# Substitutions in a minibinder against 3-oxoacyl-ACP synthase

The surface in question combines a charged helix with neighboring strands and loops that carry aromatic, proline and polar residues. It belongs to a Flavobacteriaceae 3-oxoacyl-ACP synthase, whose sequence here may represent a single domain. The binder is a helical protein of 94 residues. All structures and binding effects below come from computation, not from laboratory measurement.

Target sequence: MNRKELKQLVLNVLNNQIEAIQKQISSLSEDAQNDAKSSAGDKHETGLAMMHLEQEKLNAKLIELLDMQQIALKLSENKTIEKVVLGSIVKTNKAVFYLSVPMQPVNYKNTQVFCVSVHAPLIQHLLNKEIGHQVTFNNIPYKILEIY

Starting binder: QEEDFEDLDDALVFAILKAFYYFNKMYSLEDFADNGELSSPVAEEEVEEVISELEDLYNSFFEKYGDEEEAYDVLDYFRKVLRELRRLLRRLQR

Structure prediction before any mutation:
Amino acid sequence: MNRKELKQLVLNVLNNQIEAIQKQISSLSEDAQNDAKSSAGDKHETGLAMMHLEQEKLNAKLIELLDMQQIALKLSENKTIEKVVLGSIVKTNKAVFYLSVPMQPVNYKNTQVFCVSVHAPLIQHLLNKEIGHQVTFNNIPYKILEIY
Amino acid sequence: QEEDFEDLDDALVFAILKAFYYFNKMYSLEDFADNGELSSPVAEEEVEEVISELEDLYNSFFEKYGDEEEAYDVLDYFRKVLRELRRLLRRLQR
Repeated sequence: MNRKELKQLVLNVLNNQIEAIQKQISSLSEDAQNDAKSSAGDKHETGLAMMHLEQEKLNAKLIELLDMQQIALKLSENKTIEKVVLGSIVKTNKAVFYLSVPMQPVNYKNTQVFCVSVHAPLIQHLLNKEIGHQVTFNNIPYKILEIY
Repeated sequence: QEEDFEDLDDALVFAILKAFYYFNKMYSLEDFADNGELSSPVAEEEVEEVISELEDLYNSFFEKYGDEEEAYDVLDYFRKVLRELRRLLRRLQR
């Protein structure tokens, strides 16, 4: 497992999502301007209000993605890591975690890697632990096998 | 996306990890709402979408594994996350 490569995979996913949201925001802003021009002061006011609510929703999603991008940019690439900390890759007997940002799993070298925040309840039990530590969460035992 | 697991253990781990994703979404939405970054109607709609997605996942998992004793604690965890999301929704609806 290579932290630099996983960090780049996470950044690529986030950058693609940010670009897609930015395009949606631009397209919606353009539609709202066109509707304002053609409005006759009737039912179109409700349509413009719904567009503004959608703009607020998209802007909030963009802020969330930008926050995750900033966290991901700061993740360590080359430092030796021997404990479960932010930026570590933790292989357990059940799953592989990348302590980074919460997103859908990524496929890395034919392994599904679960990108998780340090705030996830299971991860809170693993923080600062070393290889060989075991925790039971929801009656499923997780044993730390490798840390990268 | 449709993912069927033949092995119950793999399905259980997948379900737990999906629940973590939705828990983190709830936490992010609550923080945005509390800080005034989302208006209550917009935050309400986002929480409703997350609840709907998690309910669909719960129902699909329950239909396939609901009779398995090994699944009871995982199903209970899904229900706990749903309860917290519904609590958040009620807060936003005030």

The starting design, which the model cannot place reliably on the target, is the current lead. Each substitution is made on the current lead and compared with it.

## Design 1: L to W at position 38

This variant is predicted to be the weaker binder. Binder position 38 lies in a loop, and neither leucine nor the bulkier tryptophan gives a reliable placement, so contacts cannot explain the drop.

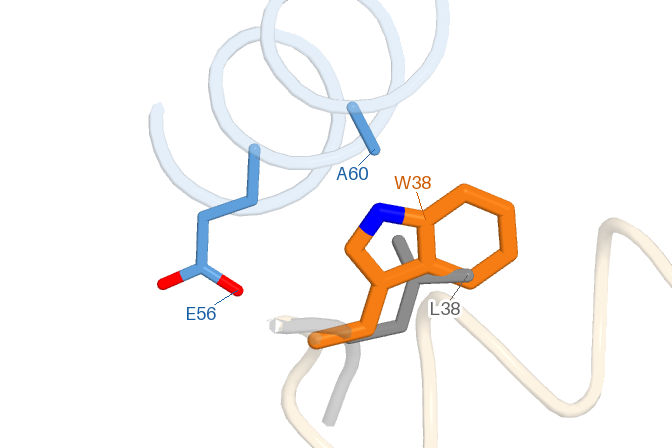
L to W at position 38 near target E56 and A60, with the old side chain gray, the new one orange and target residues blue. Dashes in these pictures mark polar contacts in a single prediction; the description keeps to bonds found in a majority of the models.

## Design 2: E to Q at position 37

In the model, E to Q renders the binder no more or less sticky. The neutral amide in this loop only grazes target I63, and the lead stays.

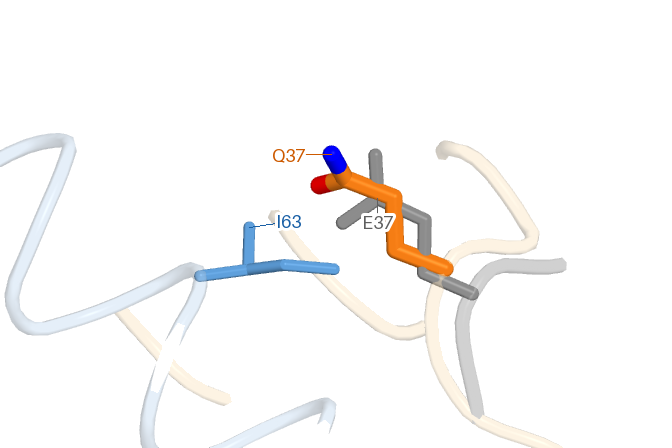
E to Q at position 37, with target I63.

## Design 3: F to Y at position 32

I'd call F to Y neutral for predicted binding. It adds a hydroxyl to a ring in the binder's first helix, but the placement remains uncertain. It is not kept.

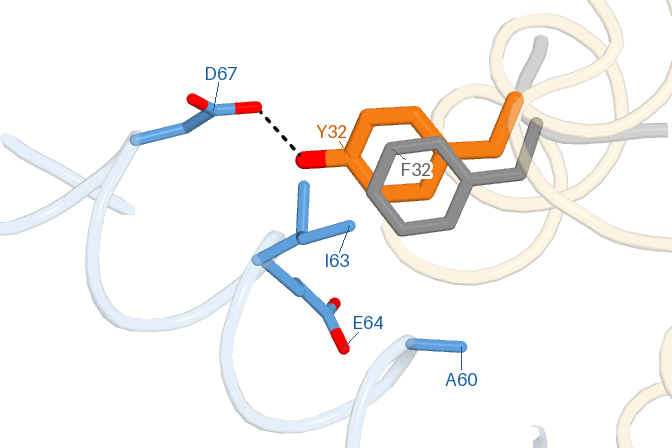
F to Y at position 32, with target A60, I63, E64 and D67.

## Design 4: E to L at position 49

With leucine here, computed affinity is essentially unchanged. The binder's second helix trades a negative charge for a hydrophobic side chain and still finds no dependable position. The lead stays.

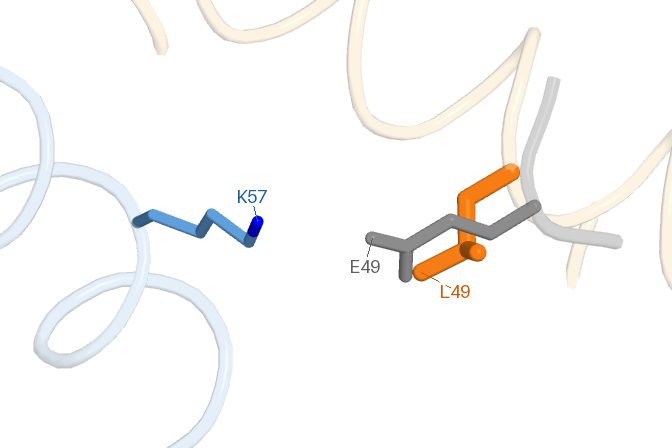
E to L at position 49, with target K57.

## Design 5: S to H at position 39

The histidine variant is the weaker binder in the prediction. A ring replaces a small hydroxyl in the binder's loop, but with neither version reliably docked, the cause is unclear.

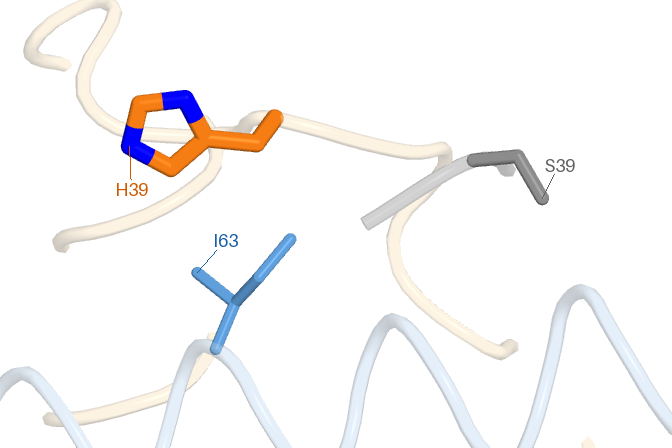
S to H at position 39 near target I63, with the old binder laid onto the new pose.

## Design 6: D to F at position 73

D to F renders the modelled binder less sticky. It swaps an acid for an aromatic ring in the third helix, and there are no trustworthy contacts to account for the loss.

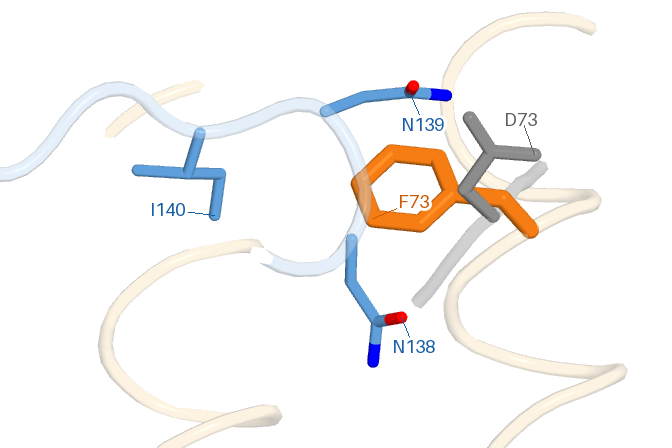
D to F at position 73, with target N138, N139 and I140.

## Design 7: N to E at position 24

I'd call N to E a winner for predicted binding, and it becomes the current lead. The binder now has a credible placement. E24, in its first helix, rests against target P102 and hydrogen bonds to S117 and the backbone of A120. Glutamate reaches farther than asparagine and is a strong hydrogen bond acceptor, which plausibly lets it anchor among these target loops.

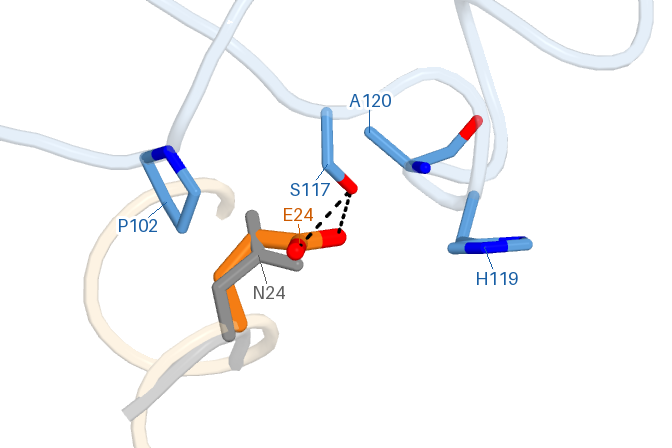
N to E at position 24, with target P102, S117, H119 and A120.

## Design 8: F to A at position 32

Once alanine is in the sequence, expected affinity is about the same. Binder F32 lies against target A60, I63 and E64, whereas alanine keeps no steady contact. Binder L38 also leaves A60, while binder E45 gains a salt bridge with target K57, perhaps compensating. The lead stays.

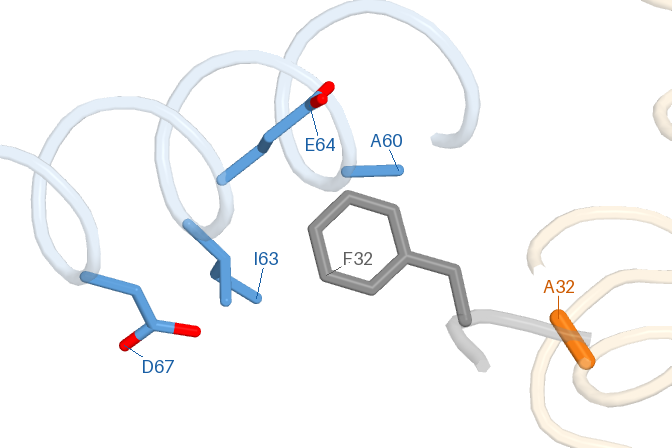
F to A at position 32, with target A60, I63, E64 and D67.

## Design 9: K to N at position 25

This variant is predicted to be a far weaker binder. K25, in the binder's first helix, forms a salt bridge with target E64. With the shorter, uncharged asparagine, the whole placement becomes unreliable, suggesting that this charge pair helps hold the binder in register.

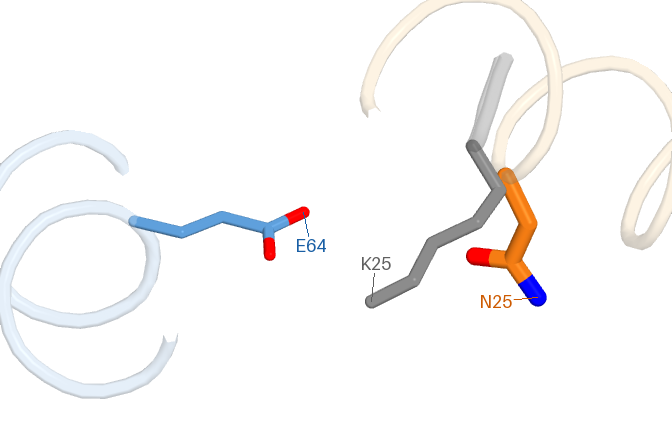
K to N at position 25, with target E64.

## Design 10: L to F at position 38

L to F renders the binder less sticky in the model. The ring touches target A60 as leucine does, but contacts disappear elsewhere: binder F20 with target P121, binder D73 with target N138, and the salt bridge from binder E46 to target K57. The larger side chain may shift the binder.

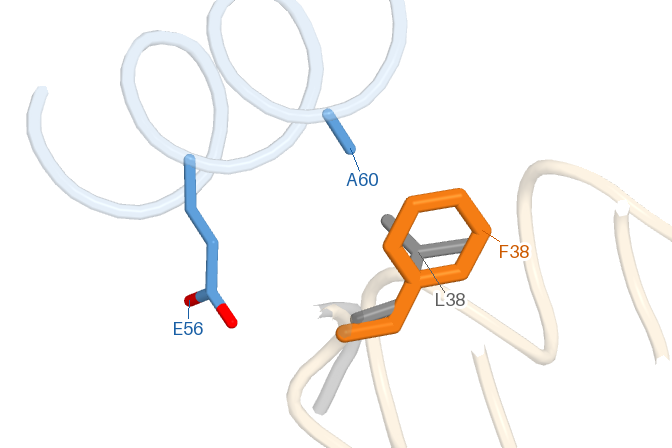
L to F at position 38, with target E56 and A60.

## Design 11: L to G at position 38

I'd call L to G a loser for predicted binding. Glycine removes the side chain that meets target A60 and probably loosens the loop, and the binder no longer docks reliably.

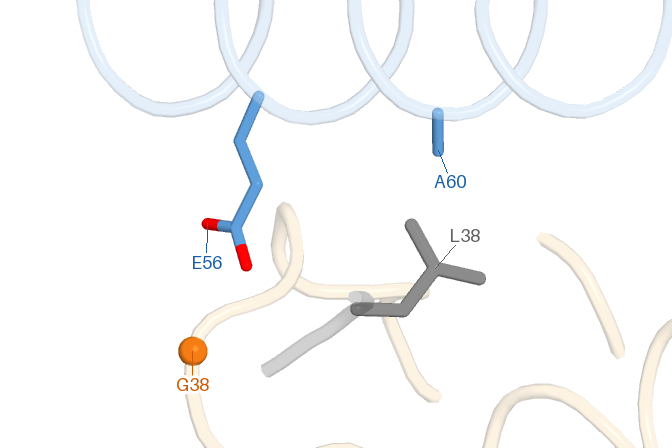
L to G at position 38 near target E56 and A60, with the variant laid onto the earlier design's pose.

## Design 12: F to L at position 32

With leucine at this position, computed affinity barely moves. Like alanine, it gives up the ring's contacts with the target helix, while binder L38 loses target A60 and binder E45 pairs with target K57. The phenylalanine's packing looks dispensable, and the lead stays.

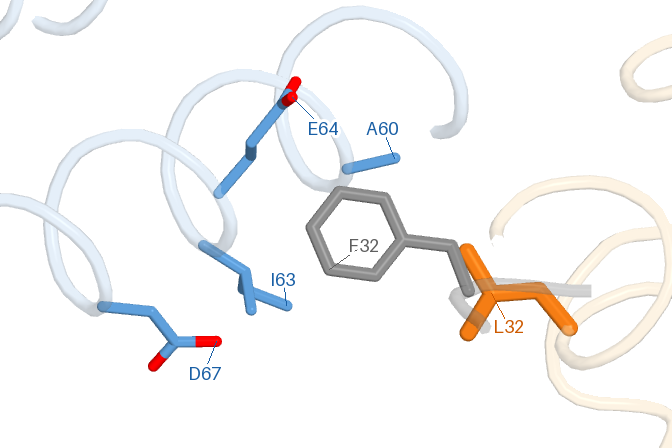
F to L at position 32, with target A60, I63, E64 and D67.

## Design 13: I to V at position 16

The valine variant is predicted to be neither stronger nor weaker, and is not kept. Binder I16, in the first helix, touches target F137 and N138. The shorter valine retains only F137, so the reach to N138 seems to matter little.

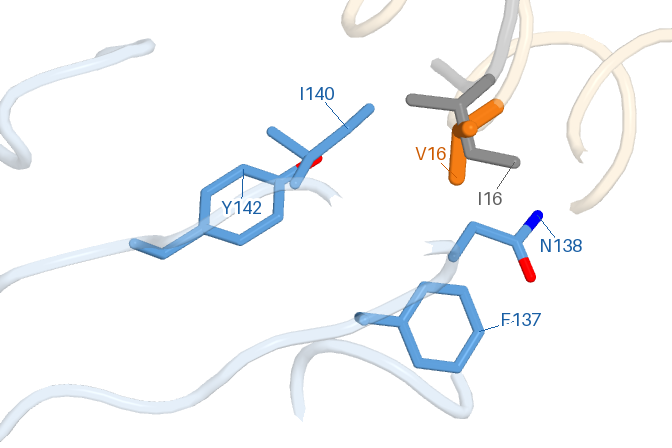
I to V at position 16, with target F137, N138, I140 and Y142.

## Design 14: F to M at position 20

F to M renders the modelled binder far stickier, making this the current lead. Binder F20, in the first helix, sits against target P121, L122 and F137. Methionine contacts A120, P121 and L122, and its flexible chain may fit this hydrophobic patch better than a rigid ring.

Elsewhere, binder F14 gains target Q112, binder E45 pairs with target K57, and binder D73 leaves target N138. Binder E24 moves its backbone-directed hydrogen bond from target A120 to S117. These shifts suggest that the binder reseats as a whole.

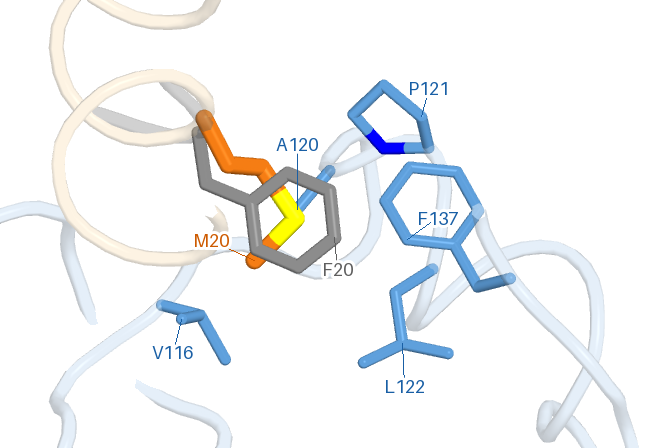
F to M at position 20, with target V116, A120, P121, L122 and F137.

## Design 15: L to P at position 38

I'd call L to P a setback for predicted binding. Proline loses target A60 and finds no lasting replacement. Binder F32 also leaves target A60 and I63, and binder S28 loses its hydrogen bond to target E64. Since larger, smaller and more rigid replacements all fare worse, leucine seems to suit both the loop's shape and the space available.

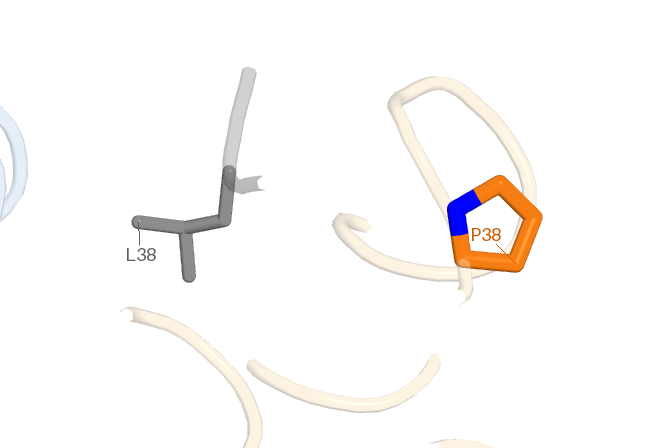
L to P at position 38, with the old binder laid onto the new pose and no target residue close enough to draw.

## Design 16: F to L at position 14

Once leucine is in place, expected affinity is about the same. Binder F14, in the first helix, touches target Q112 and F114, while leucine keeps only F114. Binder K18 loses its hydrogen bond to target Q104, and binder Y21 leaves target P102. The contacts do not explain why these losses cost so little. The lead stays.

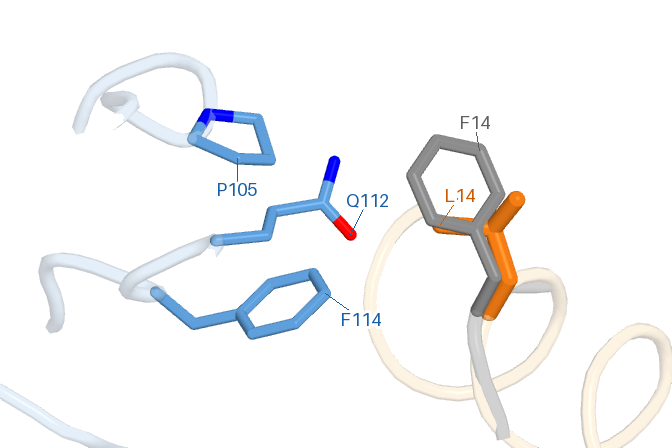
F to L at position 14, with target P105, Q112 and F114.

## Design 17: F to Y at position 32

Built on the lead carrying E24 and M20, this variant is predicted to be the stronger binder and becomes the current lead. Tyrosine gives up target A60 and I63, stays against E64, and hydrogen bonds to D67. Binder E49 gains a salt bridge with target K61 and binder E45 packs against target K57, although binder E37 now approaches the like-charged target D67. Hydrogen bonds from binder S28 to target E64 and from the binder S39 backbone to target E56 disappear, as does binder E46's salt bridge with K57.

Phenylalanine, alanine and leucine cannot donate a side-chain hydrogen bond, so the hydroxyl is a plausible source of the gain. The same substitution is neutral in design 3, perhaps because it helps only once the binder is seated.

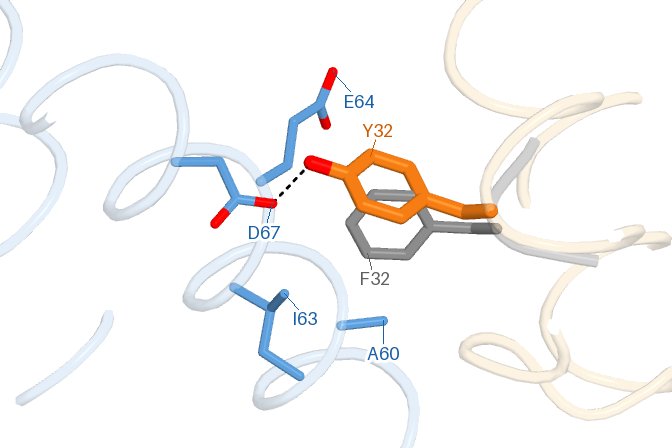
F to Y at position 32, with target A60, I63, E64 and D67.

## Design 18: F to Y at position 14

In the model, this F to Y leaves the binder no more or less sticky. Tyrosine touches target Q112 and F114 just as phenylalanine does, with no new hydrogen bond. It is not kept.

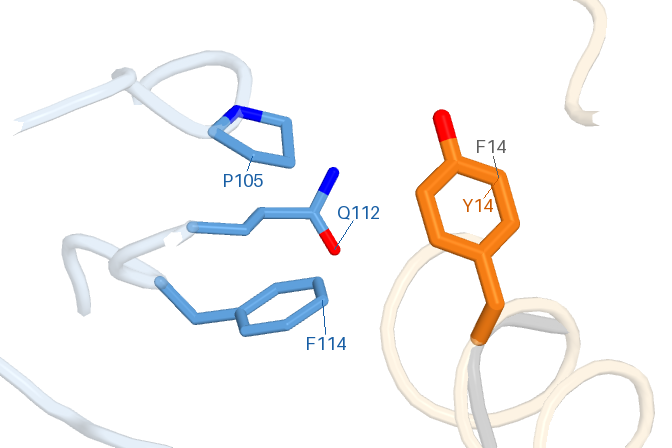
F to Y at position 14, with target P105, Q112 and F114.

## The final design

Design 17 is the best overall, carrying N to E at position 24, F to M at position 20 and F to Y at position 32. Its interface is confidently modelled, and its predicted binding is far better than that of the start.

Final binder: QEEDFEDLDDALVFAILKAMYYFEKMYSLEDYADNGELSSPVAEEEVEEVISELEDLYNSFFEKYGDEEEAYDVLDYFRKVLRELRRLLRRLQR

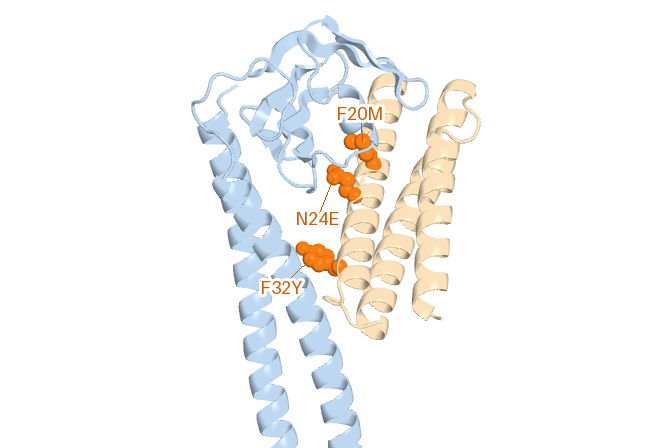
The final complex, with the target pale blue, the binder pale orange and side chains that differ from the start as orange spheres.

## What this target wants from a binder

The predictions favor a first helix that lays hydrophobic side chains across the target's strands and loops. At binder position 20, flexible methionine is preferred to phenylalanine, contacting target A120, P121, L122 and F137 in the final model. Binder L17 and Y21 extend the packing to target F97, F114 and P102, though neither is varied here. Position 14 accepts phenylalanine, leucine or tyrosine, and position 16 accepts isoleucine or valine.

The favored polar anchors are glutamate at binder position 24 for target S117, lysine at 25 for target E64, and tyrosine at 32 for target D67. In the second helix, binder E45, E46 and E49 complement target K57 and K61, although their individual contributions are not established.

The predictions favor keeping leucine at position 38 against target A60 and avoiding tryptophan, phenylalanine, glycine or proline there. They weigh heavily against asparagine at 25. Histidine at 39 and phenylalanine at 73 are also disfavored, though only on the evidence of designs without a reliable placement.